The target was a DUF5666 domain-containing protein from unclassified Acidobacteriota.

Target sequence: MRGQLLALAMAVIGATTAAQAHHSFAAFYHESQSTSIEGQVVEFQFRAPHAMLLVSARTPEGRMETYAAEWANPRRLGNQGINKDTLKPGDTVVVTGSPGRTASEYKIHLKGIRRASDGWSWGGGRR

Starting antibody Fv, numbered sequentially along each chain: VH: EVQLVESGAEVKKPGSSVKVSCKASGDNFRRSTISWVRQAPGQGLEWMGGIIVEFDIINYAQKFQGRVTITADESTSTAYMELSSLRSEDTAVYYCARAKLVTLAGGYVAYVMDVWGQGTTVTVSS VL: QSALTQPASVSGSLGQSVTISCTGSSSDIGRYGYVSWYQQHPGKAPNLMIYDTKRASGVSNRFSGSKSGNTASLTISGLQAEDEADYYCSSSSNNPPFVFGGGTKLTVL

Co-folded model of the target and the binder:
């Protein structure tokens, strides 16, 4: 009884914190702005709660940095024909979206993407 | 090879709205970014906003936020800019321009306006 | 705030060289590291001339762009009568808005 109550309380705290972090794009991104990067996919993390795309690209200062592009729920993306193999390390992409509020974290809320090899793209207002 | 042709000159009364069109030819409109830039008589260039057509991403200059609406119609390869609540100081030439993402010497990408429409004169008078 | 400063006017004689400056704050030019240059003849649309240090397609090699710190420069050598125009610098980036300088009227004497 006592140990189960403590474990439940810790689980509830942890779940609440994680849910808030994943549901509040405006808290982490300048949603009224947009930026584009062009670079190579480092990793495509196709998993809940949101798919993440890591892209190696140049900063305005000319340094190579890895941008973290936060995308959408993998189930939604899957319904649109996107899967874990859609984007692979080394693919050249242009990613467009809202920049993160902390510039030194190199984050983008992904709203559009184009793959250079074949012109495949995702994004647009009628989704 | 890209050409932009804007709609004709307009004379408007204060408080009304104007909608300027910008028809693109000679390239893939879906891949275009269209910016709107105005120039009052004897004055400099002023960026108003733009649309990344492929993703329907629209940005407005803060000065025009709430008065300007930018849209695009891929079926006609045409972008539109509508400015509402017109005043005499809105008298200007309104340009559309294709903004192209280019790679700079350091490998950084940035937008430049490499193709311009001929301009649409809008006169706001009582 | 986000402003680009250009001289209001410059002049030069036929065959000479002239340089037009464009200065921004550290957050405008220093952050993005480049400007673009546009030429505008009276009654005409602007034309892209230079982006960063590169000439746009079809632009004469008499036009060159350079930068140092928070200042970009457009240099026009071998001045010709047709070079008489207004010149604008613009700081463009992945994060709109675009910012234009106030423009410089070039007079060819």

All structures and binding outcomes below came from computation, not experiment.

## Design 1

The starting antibody, the first template, received heavy-chain p.Glu54Ala and light-chain p.Arg31Lys. The glutamate, in CDR-H2, had formed a salt bridge with target Arg114, while the light-chain arginine had only grazed target Pro60 and Glu61. The design was predicted to bind far worse. No reliable complex emerged, plausibly because alanine could not supply the charge pair.

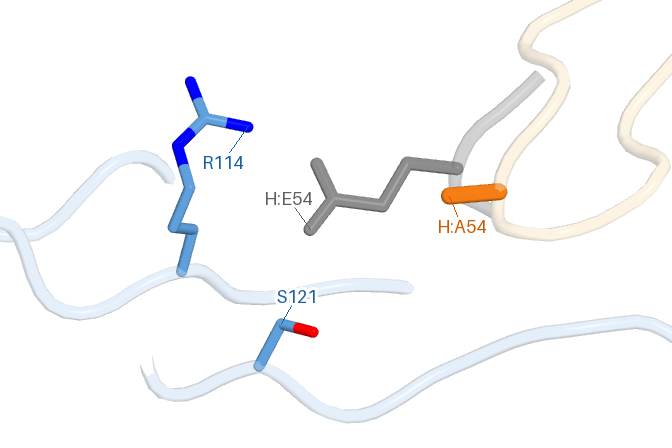
Heavy-chain p.Glu54Ala overlaid on the template pose, with the old side chain gray, the new one orange and target Arg114 and Ser121 blue. Dashes in these pictures mark polar contacts in a single prediction; only those that persist from model to model count as bonds in the text.

## Design 2

Heavy-chain p.Ile57Pro and p.Gly106Ala replaced an isoleucine lying against target Thr96 and Lys111 and a CDR-H3 glycine whose backbone hydrogen-bonded to target Arg58. The result was a far poorer predicted binder. It could not be placed with confidence; proline may have distorted CDR-H2.

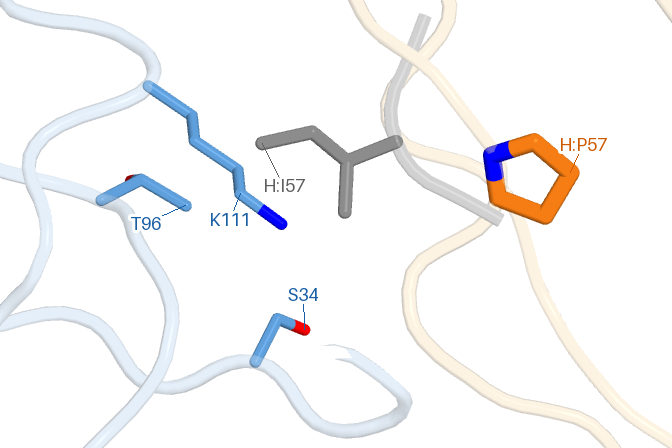
Heavy-chain p.Ile57Pro on the template pose, near target Ser34, Thr96 and Lys111.

## Design 3

Both chains received p.Arg31Tyr. The heavy-chain arginine had rested against the like-charged target Arg114, and the light-chain one had brushed target Pro60 and Glu61. This design was predicted to bind worse. Heavy-chain Tyr31 still met Arg114 without the charge repulsion, and light-chain Tyr31 grazed Glu61, so the contacts did not explain the decline.

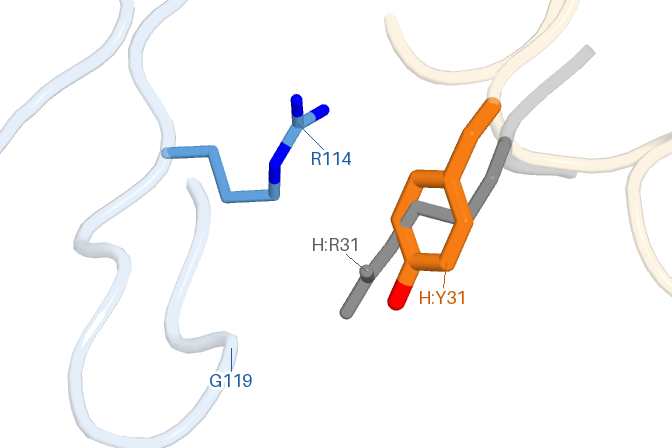
Heavy-chain p.Arg31Tyr beside target Arg114 and Gly119.

## Design 4

Heavy-chain p.Gly106Thr altered the glycine bonded to target Arg58, and light-chain p.Tyr32Glu removed a CDR-L1 ring from target Pro60. A better predicted binder resulted and became the template. Heavy-chain Thr106 hydrogen-bonded to the Pro60 backbone and touched target Glu61, while heavy-chain Val109 reached target Glu38. Such gains may have outweighed placing light-chain Glu32 near the equally negative Glu61.

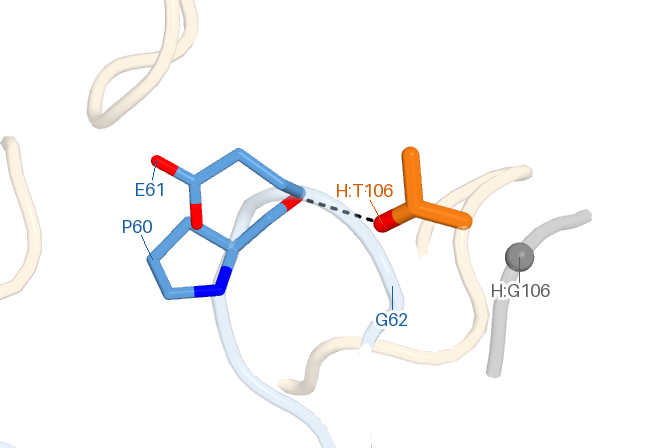
Heavy-chain p.Gly106Thr with target Pro60, Glu61 and Gly62.

## Design 5

Heavy-chain p.Arg30Pro and p.Ile57Ala changed a CDR-H1 arginine hydrogen-bonded to target Ser121 and the isoleucine covering target Thr96 and Lys111. The variant was predicted to bind far worse, and its binding mode was unresolved. Lost nonpolar bulk, a lost hydrogen bond or proline's rigidity could each have contributed.

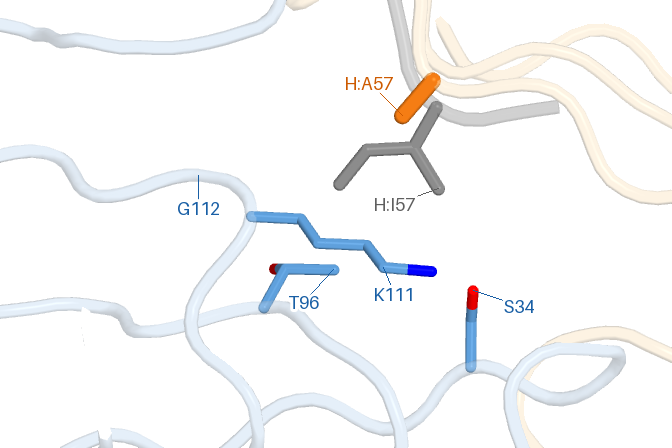
Heavy-chain p.Ile57Ala on the template pose, facing target Thr96 and Lys111.

## Design 6

In CDR-H3, heavy-chain p.Tyr108Ser and p.Val109Lys replaced a ring against target Thr59 and Pro60 and a valine against target Ser36, Ile37 and Glu38. Predicted binding was about the same, and the template was kept. The serine retained only Pro60, while the lysine formed a salt bridge with Glu38, perhaps offsetting the reduced packing.

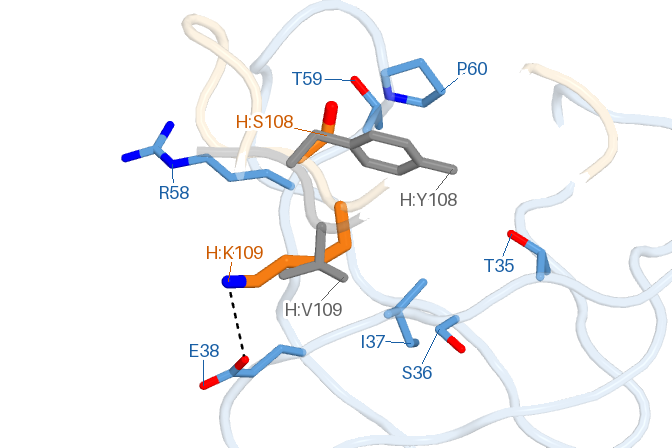
Heavy-chain p.Tyr108Ser and p.Val109Lys near target Glu38, Thr59 and Pro60.

## Design 7

Heavy-chain p.Arg31Tyr, beside target Arg114, was paired with heavy-chain p.Ile57Asn, at the contact with target Thr96 and Lys111. This was a far poorer predicted binder, lacking a dependable pose. Since Design 3 had kept its interface with the same tyrosine, the polar replacement of isoleucine was the likelier cause.

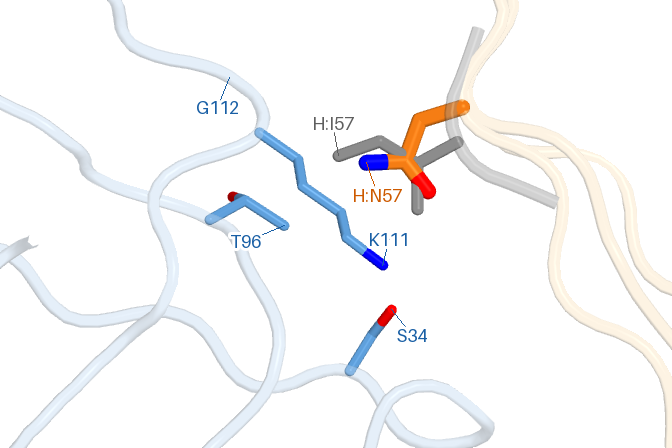
Heavy-chain p.Ile57Asn on the template pose, beside target Thr96 and Lys111.

## Design 8

Heavy-chain p.Val53Glu and p.Gly107Tyr changed a valine with no stable target contact and a glycine that skimmed target Arg58. The design was predicted to bind worse. The glutamate found no partner, whereas the tyrosine lay across target Glu38, Gly39, Gln40 and Ala57 and hydrogen-bonded to Gln40. Bonds from elsewhere in the antibody to target Pro60 and Thr35 disappeared, suggesting that accommodating the ring had a cost.

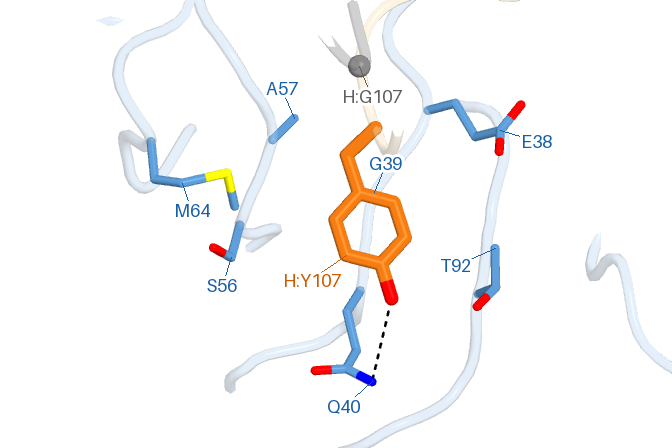
Heavy-chain p.Gly107Tyr near target Glu38, Gly39 and Gln40, with the template overlaid on the new pose.

## Design 9

Heavy-chain p.Ile52Leu and p.Glu54Tyr replaced an isoleucine in marginal contact with target Ser34 and Thr96 and the glutamate paired with target Arg114. A far poorer predicted binder followed, without a trustworthy complex. As with alanine, the missing negative charge was a likely reason.

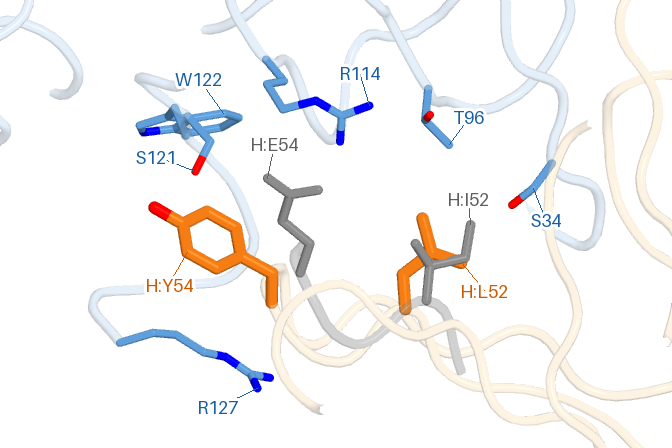
Heavy-chain p.Glu54Tyr and p.Ile52Leu on the template pose, near target Ser34, Thr96 and Arg114.

## Design 10

Heavy-chain p.Glu54Thr changed the same partner of target Arg114, while heavy-chain p.Leu101Arg replaced a leucine just reaching target Ser36 and Val94. The variant was predicted to bind far worse and had no well-defined pose. Threonine could not form the salt bridge, and added positive charge near Arg114 may have compounded the loss.

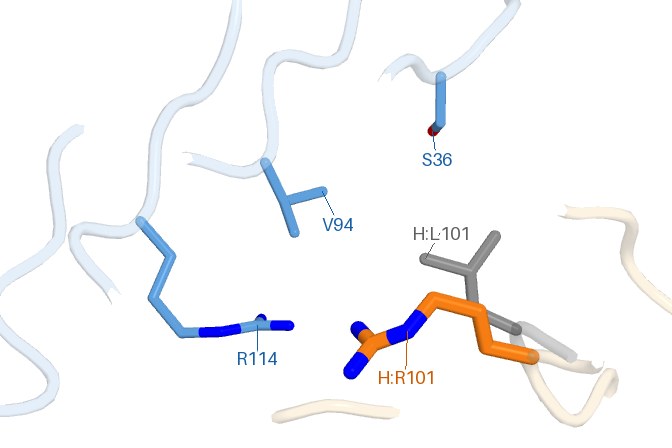
Heavy-chain p.Leu101Arg on the template pose, with target Ser36, Val94 and Arg114.

## Design 11

Heavy-chain p.Asp56Tyr altered a residue with no consistent target contact, and light-chain p.Glu32Asn neutralized the charge near target Glu61. The design was predicted to bind about as well as the template, which was retained. The tyrosine hydrogen-bonded to target Arg127 and the asparagine brushed target Pro60, but CDR-L3 lost contacts with target Ser34 and Thr35, possibly cancelling any benefit.

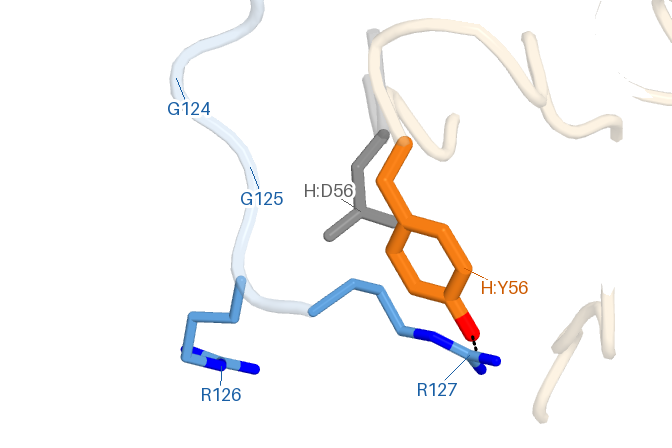
Heavy-chain p.Asp56Tyr alongside target Gly124 to Arg127.

## Design 12

Heavy-chain p.Phe55Leu and p.Asp56Leu replaced a ring nestled among target Thr96, Gly112, Ile113, Trp122 and Gly123, together with its unengaged neighbor. The pair gave a far poorer predicted binder that could not be positioned reliably. Leucine was probably unable to cover this broad patch, although the substitutions were not tested separately.

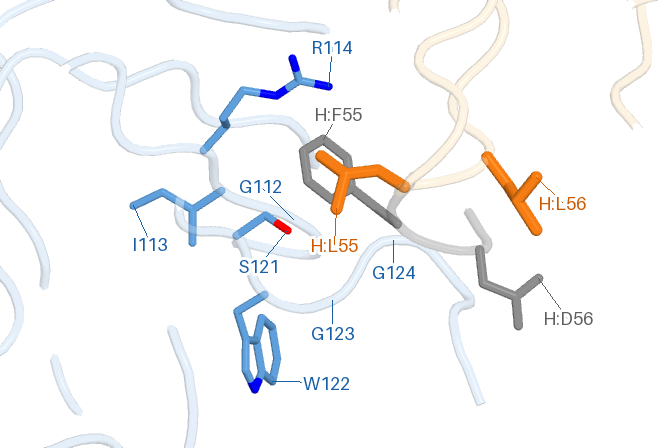
Heavy-chain p.Phe55Leu and p.Asp56Leu near target Gly112, Ile113, Trp122 and Gly123.

## Design 13

Heavy-chain p.Tyr108Phe removed the hydroxyl from the ring on target Thr59 and Pro60, and light-chain p.Glu32Ser removed the acid near target Glu61. Predicted to bind better, this design became the template. Phenylalanine kept both ring contacts, and serine settled against Pro60. A less polar ring or reduced repulsion might have accounted for the gain.

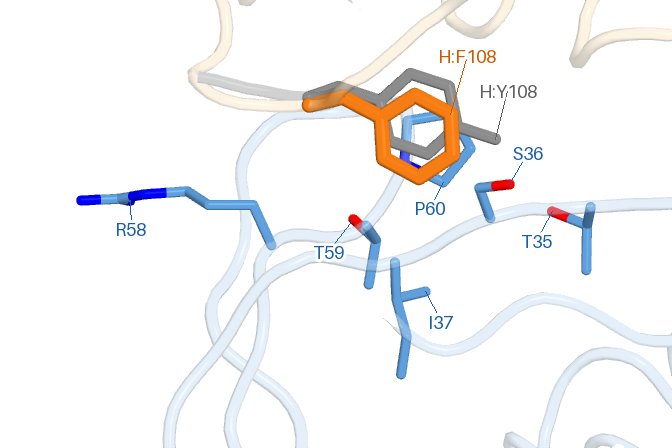
Heavy-chain p.Tyr108Phe with target Arg58, Thr59 and Pro60.

## Design 14

Heavy-chain p.Gly107His and p.Phe108Ile changed the glycine grazing target Arg58 and the ring against target Thr59 and Pro60. The result was a poorer predicted binder. Histidine contacted target Glu38, Gly39 and Arg58, isoleucine met only Arg58, and heavy-chain Thr106 released target Pro60 and Glu61. As in Design 8, bulk in place of glycine may have rearranged CDR-H3, though losing the ring could also have mattered.

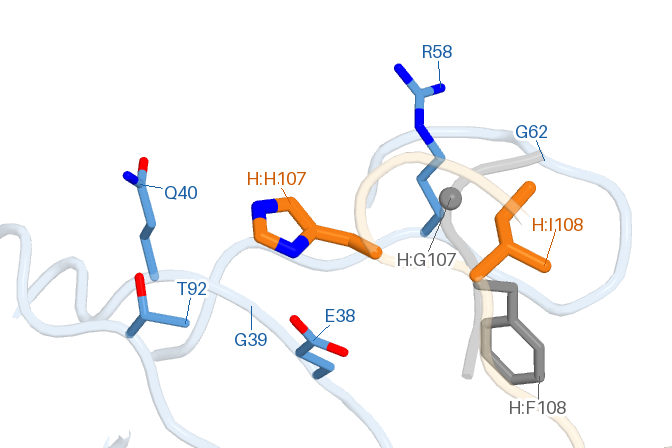
Heavy-chain p.Gly107His and p.Phe108Ile near target Glu38, Gly39 and Arg58, with the template overlaid on the new pose.

## Design 15

Light-chain p.Ser32Glu and p.Asn95Thr replaced the serine on target Pro60 and a CDR-L3 asparagine loosely touching target Ser34 and Thr35. The design was a better predicted binder and was carried forward as the template. The threonine hydrogen-bonded to Thr35, the glutamate lay against target Glu61 despite their like charges, and heavy-chain Phe55 gained a backbone hydrogen bond with target Gly124. The new bonds plausibly outweighed the contacts that heavy-chain Thr106 lost with Pro60 and Glu61.

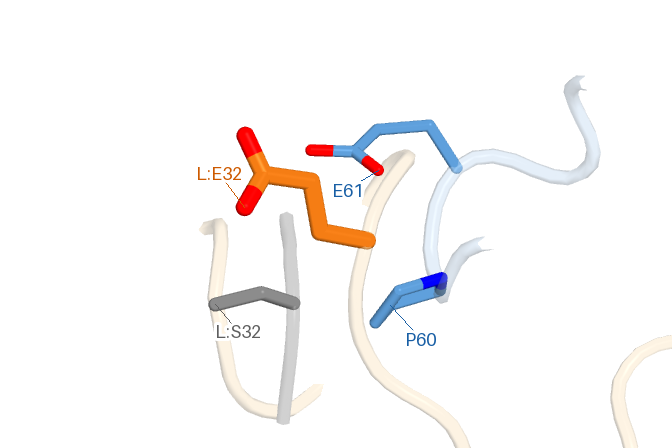
Light-chain p.Ser32Glu beside target Pro60 and Glu61.

## Design 16

Heavy-chain p.Leu101Arg and light-chain p.Glu32Tyr changed residues resting on target Ser36 and Glu61, respectively. This variant was predicted to bind far worse. The pose shifted, with the arginine forming a salt bridge to target Glu38 and the tyrosine meeting target Ala103. Hydrogen bonds to target Ser36, Ser121 and Gly124 were lost, probably costing more than the charge pair supplied.

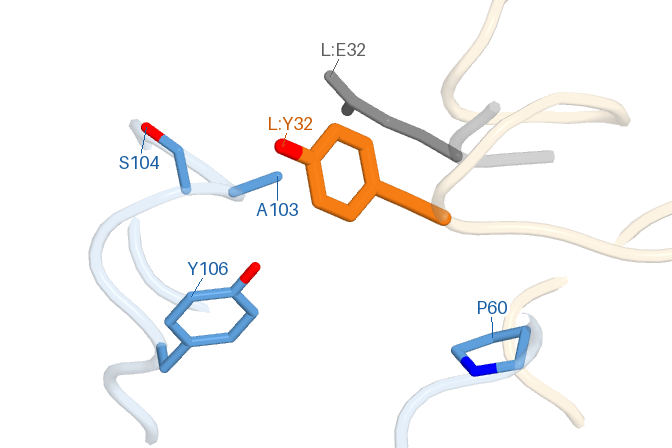
Light-chain p.Glu32Tyr near target Pro60 and Ala103, with the template overlaid on the new pose.

## Design 17

Heavy-chain p.Phe108Tyr added a hydroxyl to the ring on target Arg58, Thr59 and Pro60, while light-chain p.Tyr34Phe removed one from a residue that touched Pro60 and hydrogen-bonded to its backbone. The outcome was a far poorer predicted binder. Heavy-chain Tyr108 kept Thr59 and Pro60, but light-chain Phe34 made no lasting contact. Because earlier templates had tolerated Tyr108, the lost light-chain bond seemed the likelier cause.

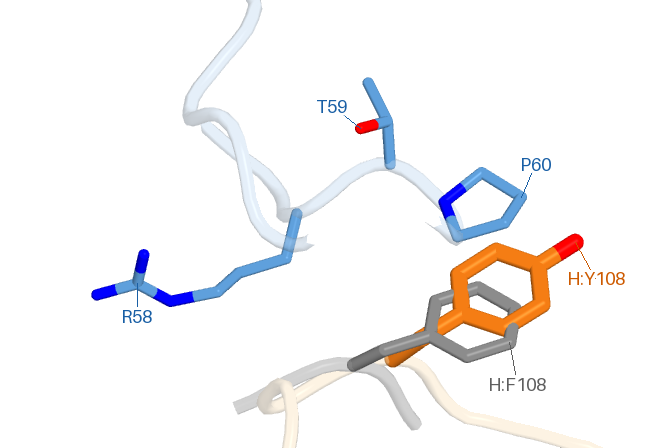
Heavy-chain p.Phe108Tyr against target Arg58, Thr59 and Pro60.

## What the predictions favored

Design 15 was the best overall and was predicted to bind far better than the starting antibody. It carried heavy-chain p.Gly106Thr and p.Tyr108Phe with light-chain p.Tyr32Glu and p.Asn95Thr.

Final sequence: VH: EVQLVESGAEVKKPGSSVKVSCKASGDNFRRSTISWVRQAPGQGLEWMGGIIVEFDIINYAQKFQGRVTITADESTSTAYMELSSLRSEDTAVYYCARAKLVTLATGFVAYVMDVWGQGTTVTVSS VL: QSALTQPASVSGSLGQSVTISCTGSSSDIGREGYVSWYQQHPGKAPNLMIYDTKRASGVSNRFSGSKSGNTASLTISGLQAEDEADYYCSSSSNTPPFVFGGGTKLTVL

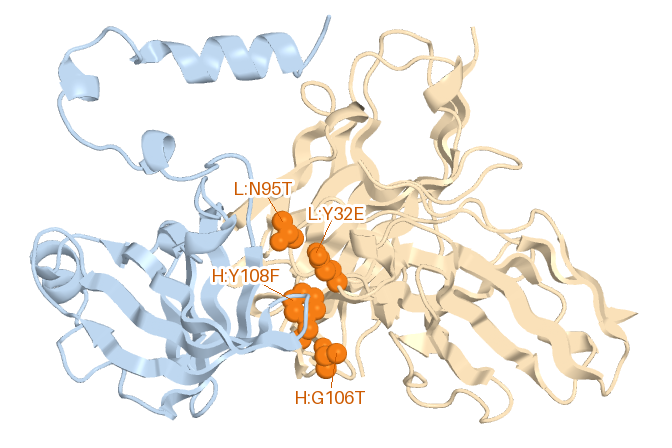
The final complex, with the target pale blue, the binder pale orange and side chains differing from the start as orange spheres.

Since substitutions came in pairs, preferences at single positions remained inferences. In heavy-chain CDR-H2, the predictions favored an acid at position 54 for target Arg114, an aromatic ring at 55 for the patch around target Ile113 and Trp122, and a branched nonpolar side chain at 57 for target Thr96 and Lys111. Around target Pro60, they favored heavy-chain Thr106 and Phe108, with a hydrogen-bonding tyrosine at light-chain 34. A small hydroxyl-bearing residue at light-chain 95 suited target Thr35, whereas light-chain 32 accepted several polar residues.

The changes to avoid were disrupting the three CDR-H2 anchors, enlarging heavy-chain Gly107, placing arginine at heavy-chain 101 and removing the hydroxyl of light-chain Tyr34. New contacts that displaced existing hydrogen bonds often brought no gain in predicted binding.